Client: The target is a MepB family protein from Bacillus thuringiensis: MNKGGVFLNNFNDTIRNLNNIVYKPNNLMITNLKEEKQNAEYAGCLFHLNNKTIRFRKSKLTPNKIGQFVSFWEKDENMRNRAFSYEAAPDLLVITCIADNKVGQFIFPKEILLKEKILRTQNQTGKMAMRMLYLLFKWNK

The starting nanobody, numbered sequentially along its chain, is: DVQLQESGGGLVQAGGSLRLSCAASGSVDSFFSMGWWRQAPGKEREFVARIYNDGLTRLADSVKGRFTISIDSAENTLALQMNRLKPEDTAVYYCFALDDRDYWGQGTQVTVSS

The predicted pose of the binder on its target:
Amino acid sequence: MNKGGVFLNNFNDTIRNLNNIVYKPNNLMITNLKEEKQNAEYAGCLFHLNNKTIRFRKSKLTPNKIGQFVSFWEKDENMRNRAFSYEAAPDLLVITCIADNKVGQFIFPKEILLKEKILRTQNQTGKMAMRMLYLLFKWNK
Amino acid sequence: DVQLQESGGGLVQAGGSLRLSCAASGSVDSFFSMGWWRQAPGKEREFVARIYNDGLTRLADSVKGRFTISIDSAENTLALQMNRLKPEDTAVYYCFALDDRDYWGQGTQVTVSS
């Protein structure tokens, strides 16, 4: 919630809403919440849901393209952007898409992210962004 | 910038025990998670154990019941207690820590003889 002169903490508001709407009703408890500030515009954070570890993002609408965009990257020791590693990755990447009062979630196990060459390893550089197409509208049916 | 230094590796007979330690230049309590990966010659690096700052632990199936991961806040170290060691545990063991990014040590050799 944001009203004149007050700045909302984007990931906290997003997580609070999801907790109330999705997680609490399904007996899932958020713990160990940590902001990933370098991706704050996508509500970037890490947390645990019971015994599952989560990297979380909220995607953004892009006015001139169908679907929603999201980034997920870190800085290396030389302050260059790079994809997250498979070795340090949590169990799941969860991307929440919101449009017209509809909410959809894409849930990616780390093994799928590895197979699809999204996570960085010694042999692959990974990816730092993704566009969520069409799946958002199917979820909201 | 975080520096990690492993110690405690060495040669041990099958059935024996070793305790690995990882010293960190930053506070071990400040990392989101820390853990151990290992790599044997000619093989890909494989997961061994991970501990999160809330106490949640994960162990590879191949070491469950034999290895225990822990953080010693007083000594500012990560530990891996390795019991009932097998020749297939022979590898270089790397400490890692996750904060703003992942940090890695240089590794310590563990050799288990039959």

Consultant: Every structure and every change in binding described here is a prediction, not a measurement.

Client: How does the mutant Y52K, in the binder's CDR2, fare?

Consultant: It ranks far worse than the starting design. The binder's Tyr52 rests against the target's His48 and Thr53 and hydrogen-bonds to that threonine. With lysine there, the binder cannot be placed reliably. A flexible, charged chain is probably a poor substitute for a flat ring tipped with a hydroxyl.

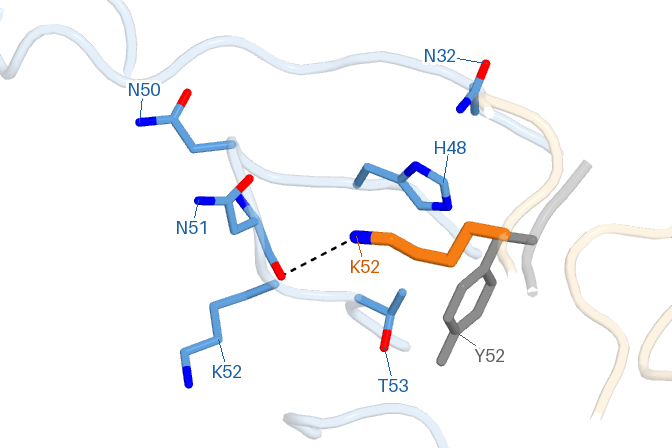
Y52K, with the old side chain in gray, the new one in orange, and target residues including His48 and Thr53 in blue. The close-ups each come from a single predicted structure, whose polar contacts are dashed; the text counts only contacts that most of the models share.

Client: What about R50Y, also in CDR2?

Consultant: That ranks lower, so the starting design stays. The binder's Arg50 lies against the target's Ala88 and hydrogen-bonds to the backbone of Ala88 and Ala89. The mutant sits differently, with its tyrosine touching the target's Met29 and bonding to the backbone of Ile30. Arginine's hydrogen-bond donors may help hold the original orientation.

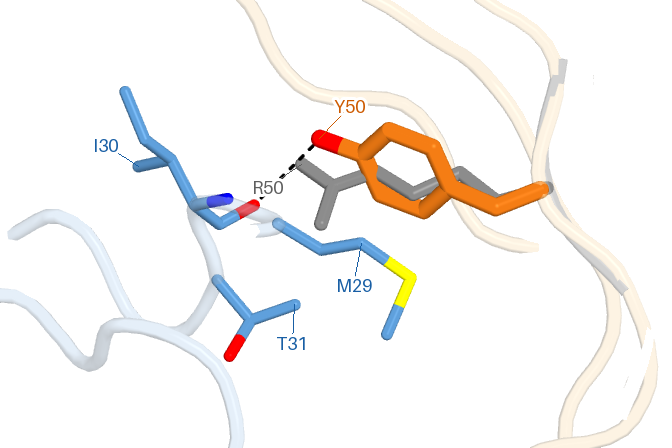
R50Y, with the old binder laid onto the new pose, near target residues Met29, Ile30 and Thr31.

Client: And L98F together with D100S, in CDR3?

Consultant: The pair brings a large predicted gain. The binder's Leu98 only grazes the target's Ala88, whereas Phe98 settles against both Phe84 and Ala88. Binder position 100 just brushes the target's Glu74 before and after. Elsewhere, the binder's Arg101 gains a salt bridge to target Glu77, while its Asp102 stops touching Ala88.

The larger ring may cover a hydrophobic patch more fully, and serine may ease repulsion near a glutamate, but neither swap can be credited alone. Both carry forward in the best design so far.

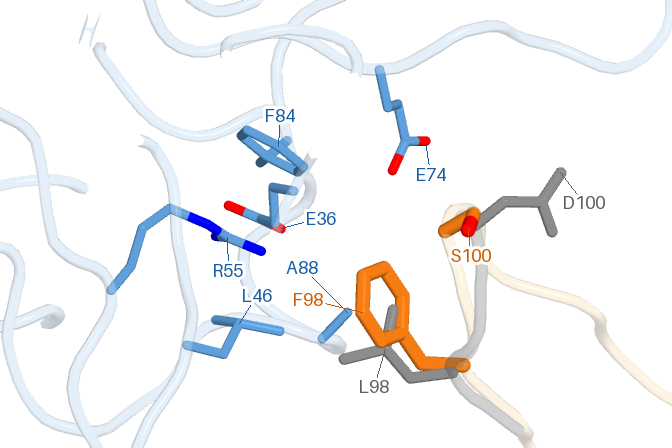
L98F and D100S, with target residues including Glu74, Phe84 and Ala88.

Client: Building on that, what does F32I do in CDR1?

Consultant: It underperforms in silico by a wide margin. The binder's Phe32 leans on the target's Lys34 and Leu46, and the isoleucine mutant has no dependable binding arrangement. Being hydrophobic is apparently not enough here. A shorter, branched side chain may fail to span the surface that the ring covers.

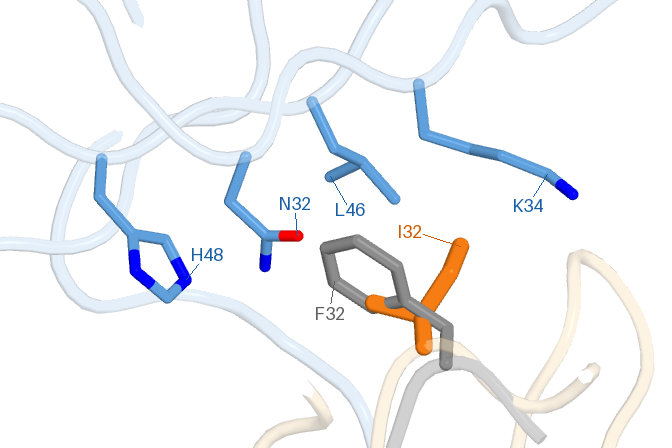
F32I, with target residues Asn32, Lys34, Leu46 and His48.

Client: How about N53S, in CDR2?

Consultant: It ranks worse than the best design so far. Serine keeps the hydrogen bond that the binder's Asn53 makes to the target's Asn32, so the local contacts don't explain the result. Farther away, the salt bridge between binder Asp102 and target Arg82 disappears, which might reflect a shift in how the binder sits.

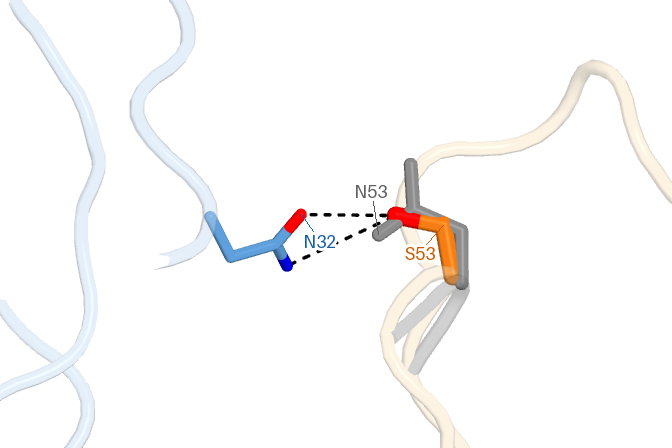
N53S, with the target's Asn32.

Client: What happens with Y52D in CDR2 plus D102Y in CDR3?

Consultant: The calculation strongly disfavors this mutant, and its position on the target is uncertain. One swap removes the ring that lies on the target's His48 and Thr53. The other removes a carboxylate that forms salt bridges with the target's Arg82 and Arg120 and a hydrogen bond with Ser85. Either loss could matter, and their effects can't be separated here.

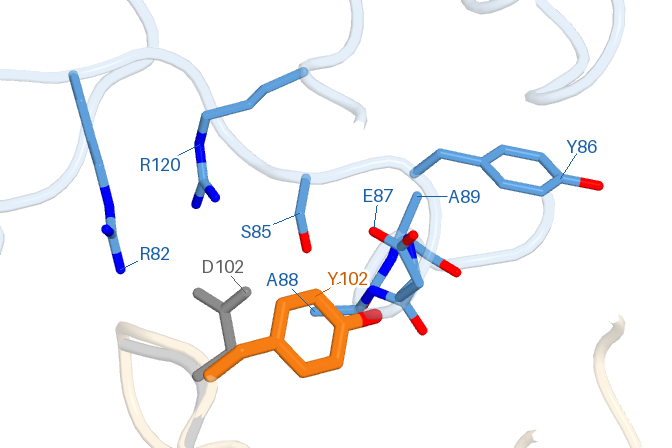
D102Y, with the mutant laid onto the earlier design's pose, near target residues including Arg82, Ser85 and Arg120.

Client: And R101Y, in CDR3?

Consultant: That is a large predicted loss. The binder's Arg101 lies along an acidic stretch of the target, Glu74, Asp76 and Glu77, and forms a salt bridge with the last. No trustworthy complex emerges with tyrosine. Positive charge seems to suit this spot, even with the target's own Arg82 nearby.

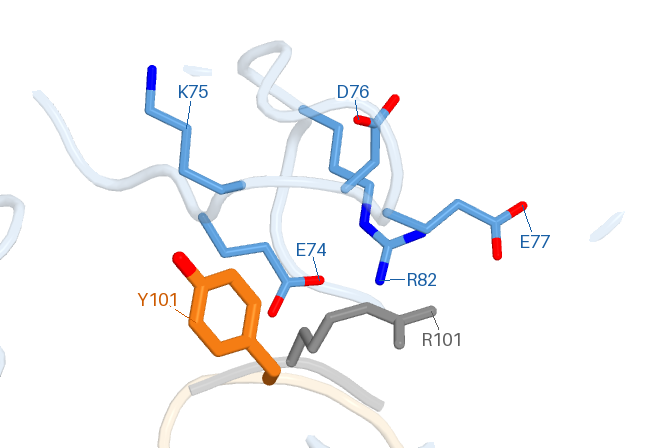
R101Y, with target residues including Glu74, Asp76, Glu77 and Arg82.

Client: What about D54Q in CDR2 with R101D?

Consultant: Together they rank far lower, with no reliable placement of the binder. Beforehand, the binder's Asp54 touches the target's Asn32 and hydrogen-bonds to His48. Glutamine is longer and uncharged, while aspartate at binder position 101 would bring negative charge to the target's acidic stretch. Repulsion is a plausible cause, though either swap may contribute.

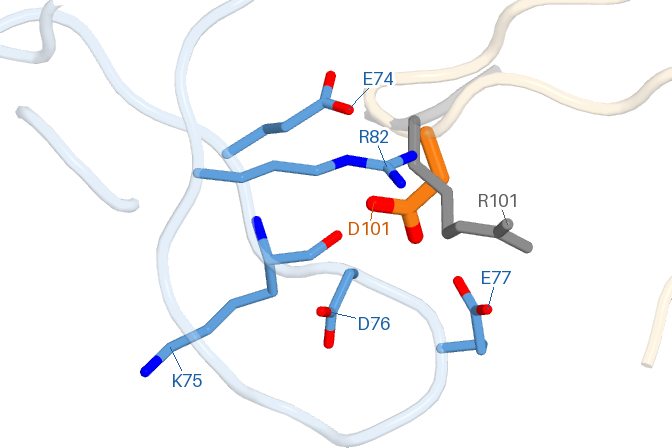
R101D, with the mutant laid onto the earlier design's pose, near target residues including Glu74, Asp76 and Glu77.

Client: How do R50I and L56M, both in CDR2, come out?

Consultant: This mutant ranks far worse. In the best design so far, binder Arg50 hydrogen-bonds to the backbone of target Glu87. Isoleucine has no side-chain donor and finds no lasting contact. The binder's Met56 rests on target His48, as leucine does.

Elsewhere, the binder's framework Trp37 comes away from the target's Tyr86 and Glu87, and its Phe98 from target Ala88. That pattern suggests the missing arginine loosens this side of the interface, although methionine can't be ruled out.

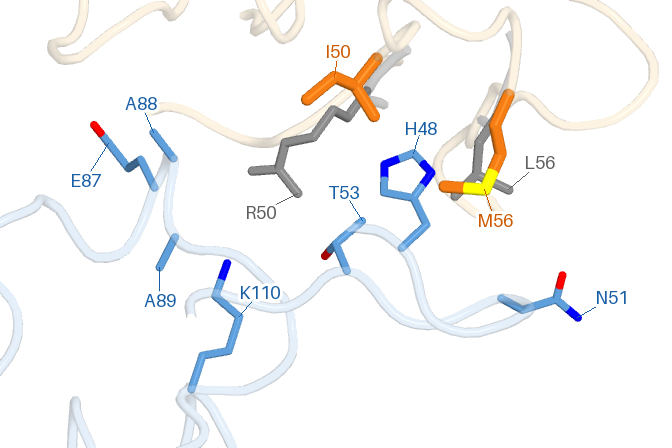
L56M and R50I, with target residues including His48, Glu87 and Ala88.

Client: What of D54N with R58W, in the same loop?

Consultant: The predicted loss is large, and the mutant has no clear way of docking. The binder's Arg58 forms a salt bridge with target Asp91 and a hydrogen bond with the backbone of target Asn51. Bulky, neutral tryptophan cannot supply that charge pairing. Asparagine keeps the shape of binder Asp54 but might alter its bond to target His48. Each swap's share is unknown.

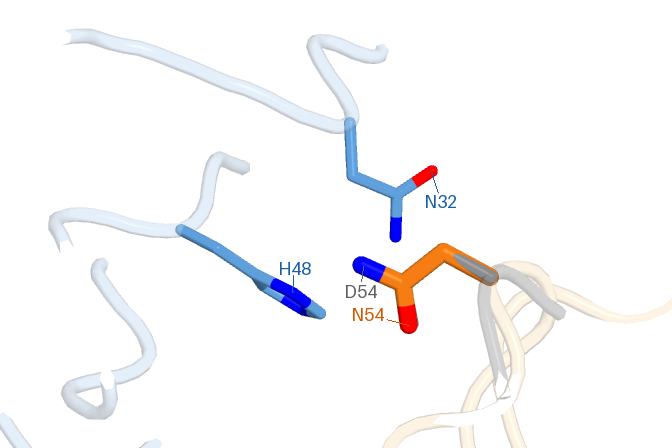
D54N, with the mutant laid onto the earlier design's pose, near the target's Asn32 and His48.

Client: And D102T alone, in CDR3?

Consultant: It is disfavored by the calculation. Threonine touches the target's Ala88 but gives up aspartate's salt bridges to target Arg82 and Arg120 and its hydrogen bond to Ser85. Those interactions appear to outweigh any cost of holding a negative charge near the target's Glu74.

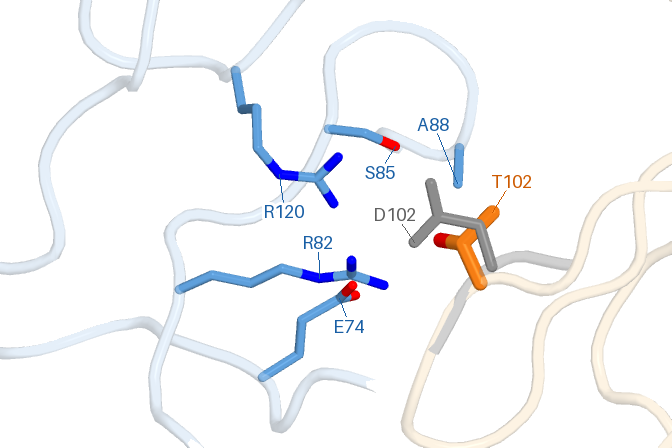
D102T, with target residues Glu74, Arg82, Ser85, Ala88 and Arg120.

Client: What does R58K do, in CDR2?

Consultant: It ranks better, and carries forward into the best design so far. Lysine keeps arginine's salt bridge to target Asp91 and its hydrogen bond to the backbone of target Asn51. The binder's Leu56 also gains a contact with that asparagine. The slimmer charged tip may let the loop settle closer, but such similar contacts explain the result only in part.

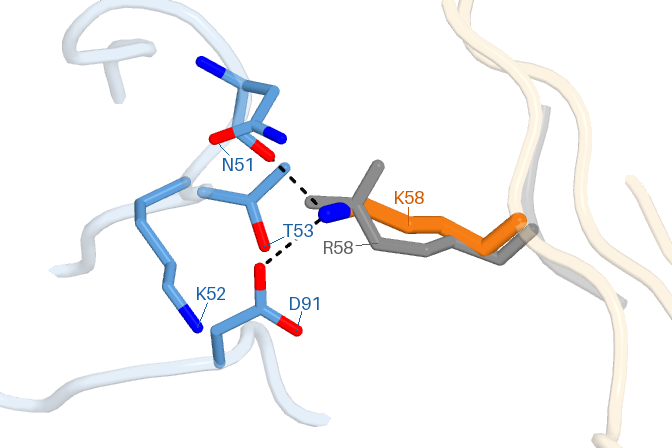
R58K, with target residues Asn51, Lys52, Thr53 and Asp91.

Client: From there, how does N53H fare in CDR2?

Consultant: It ranks much lower. Histidine scarcely meets the target's Asn32, to which asparagine hydrogen-bonds. The binder's Arg50 also loses its hold on the target's Ala88 and Ala89. New contacts appear from the binder's framework, with Glu44 reaching target Asn123 and Arg45 reaching target Glu87 and Gln122. Perhaps the bulkier ring tilts the binder, and the added contacts fail to make up for those lost.

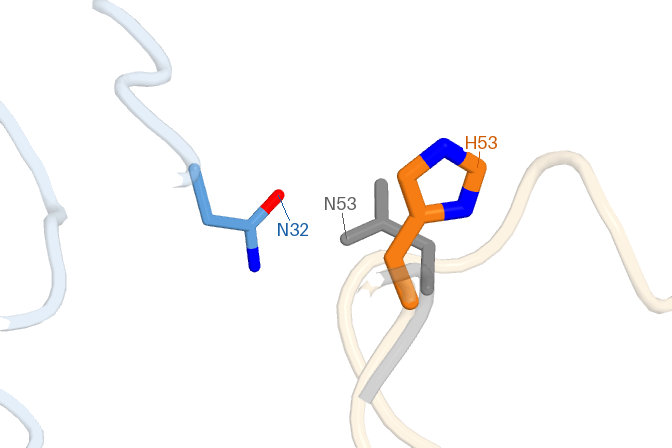
N53H, with the target's Asn32.

Client: How about L56N in CDR2 with R101K in CDR3?

Consultant: The pair underperforms heavily in silico and yields no convincing complex. The binder's Leu56 lies against the target's His48 and Asn51, where polar asparagine may pack less well. Lysine keeps the charge of binder Arg101 but lacks its broad, flat end, which may matter beside the target's Glu74 and Glu77. Either swap could be responsible.

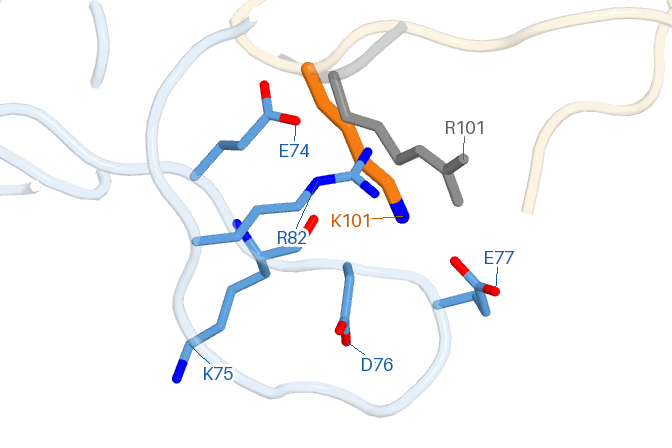
R101K, with target residues including Glu74, Glu77 and Arg82.

Client: And R101Y, now that the binder carries Lys58?

Consultant: Once more it ranks far worse, and where the binder sits is unresolved. The swap removes the arginine that touches target Glu74 and pairs with Glu77. Seeing this from a single swap in two backgrounds strengthens the inference that a neutral ring can't replace it.

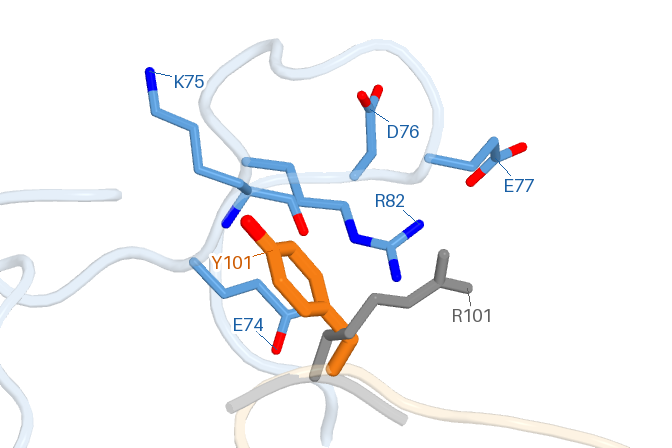
R101Y, with the mutant laid onto the earlier design's pose, near target residues including Glu74 and Glu77.

Client: What about D54S in CDR2 with R101K?

Consultant: The calculation disfavors it strongly. The binder's Ser54 still hydrogen-bonds to target His48, and rests against it instead of Asn32. Its Lys101 keeps the salt bridge to target Glu77 and the contact with Glu74, but no longer lies snugly against Glu77.

Other parts rearrange too. Binder Phe32 leaves target Asn32 and picks up His48 and Thr53, and binder Ser30 gains a backbone hydrogen bond with target Lys34. Binder Arg50 loses its packing and hydrogen bond with target Ala88. This wider shift may be the cost, but it can't be assigned to one swap.

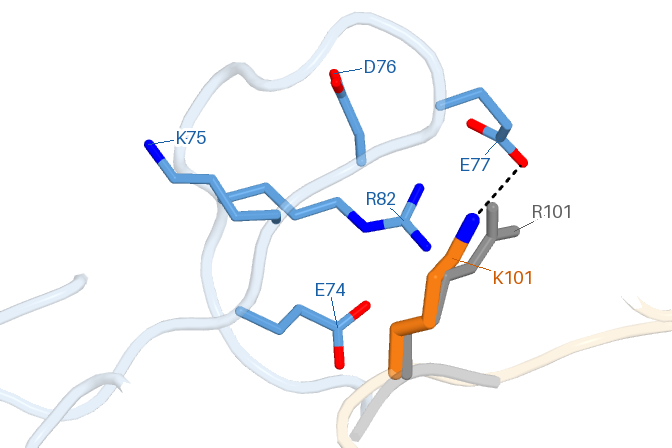
R101K, with target residues including Glu74, Asp76 and Glu77.

Client: Which design is best overall?

Consultant: The one carrying R58K, L98F and D100S. It ranks far higher than the start, and its interface is predicted with confidence. Its sequence is: DVQLQESGGGLVQAGGSLRLSCAASGSVDSFFSMGWWRQAPGKEREFVARIYNDGLTKLADSVKGRFTISIDSAENTLALQMNRLKPEDTAVYYCFAFDSRDYWGQGTQVTVSS

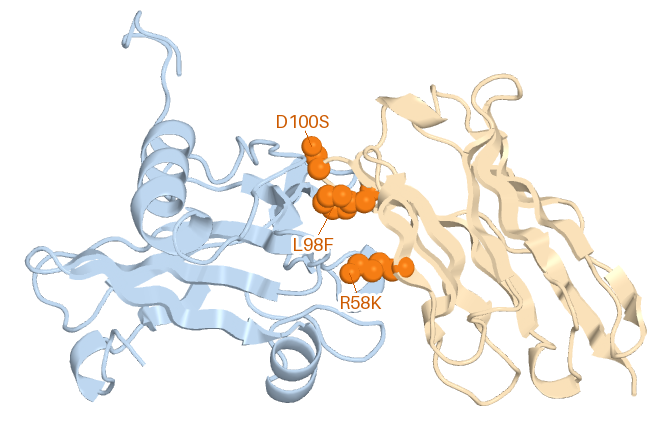
The whole final complex, with the target pale blue, the binder pale orange and the side chains changed by R58K, L98F and D100S as orange spheres.

Client: So what does this target want from a binder?

Consultant: The predictions favor aromatic rings at binder positions 32 and 52, with phenylalanine against the target's Lys34 and Leu46, and tyrosine against its His48 and Thr53. They also favor binder Phe98 beside target Ala88, though only in combination with Ser100. The binder's framework Trp37 and Trp104 rest against target Glu87, and its Asp99 pairs with target Lys34, but no swap tests them.

They favor matched charges as well. The binder's Lys58 meets target Asp91 and outranks arginine there, its Arg101 meets target Glu77, and its Asp102 meets target Arg82 and Arg120. For hydrogen bonding, they prefer binder Arg50 reaching the target backbone around Ala88, and binder Asn53 facing target Asn32. The binder's Asp54 and Leu56, beside target His48, look worth keeping, although they change only in paired swaps.

The calculations argue against trading those rings for non-aromatic side chains, neutralizing or reversing the paired charges, and assuming that a swap is harmless because it preserves a local bond.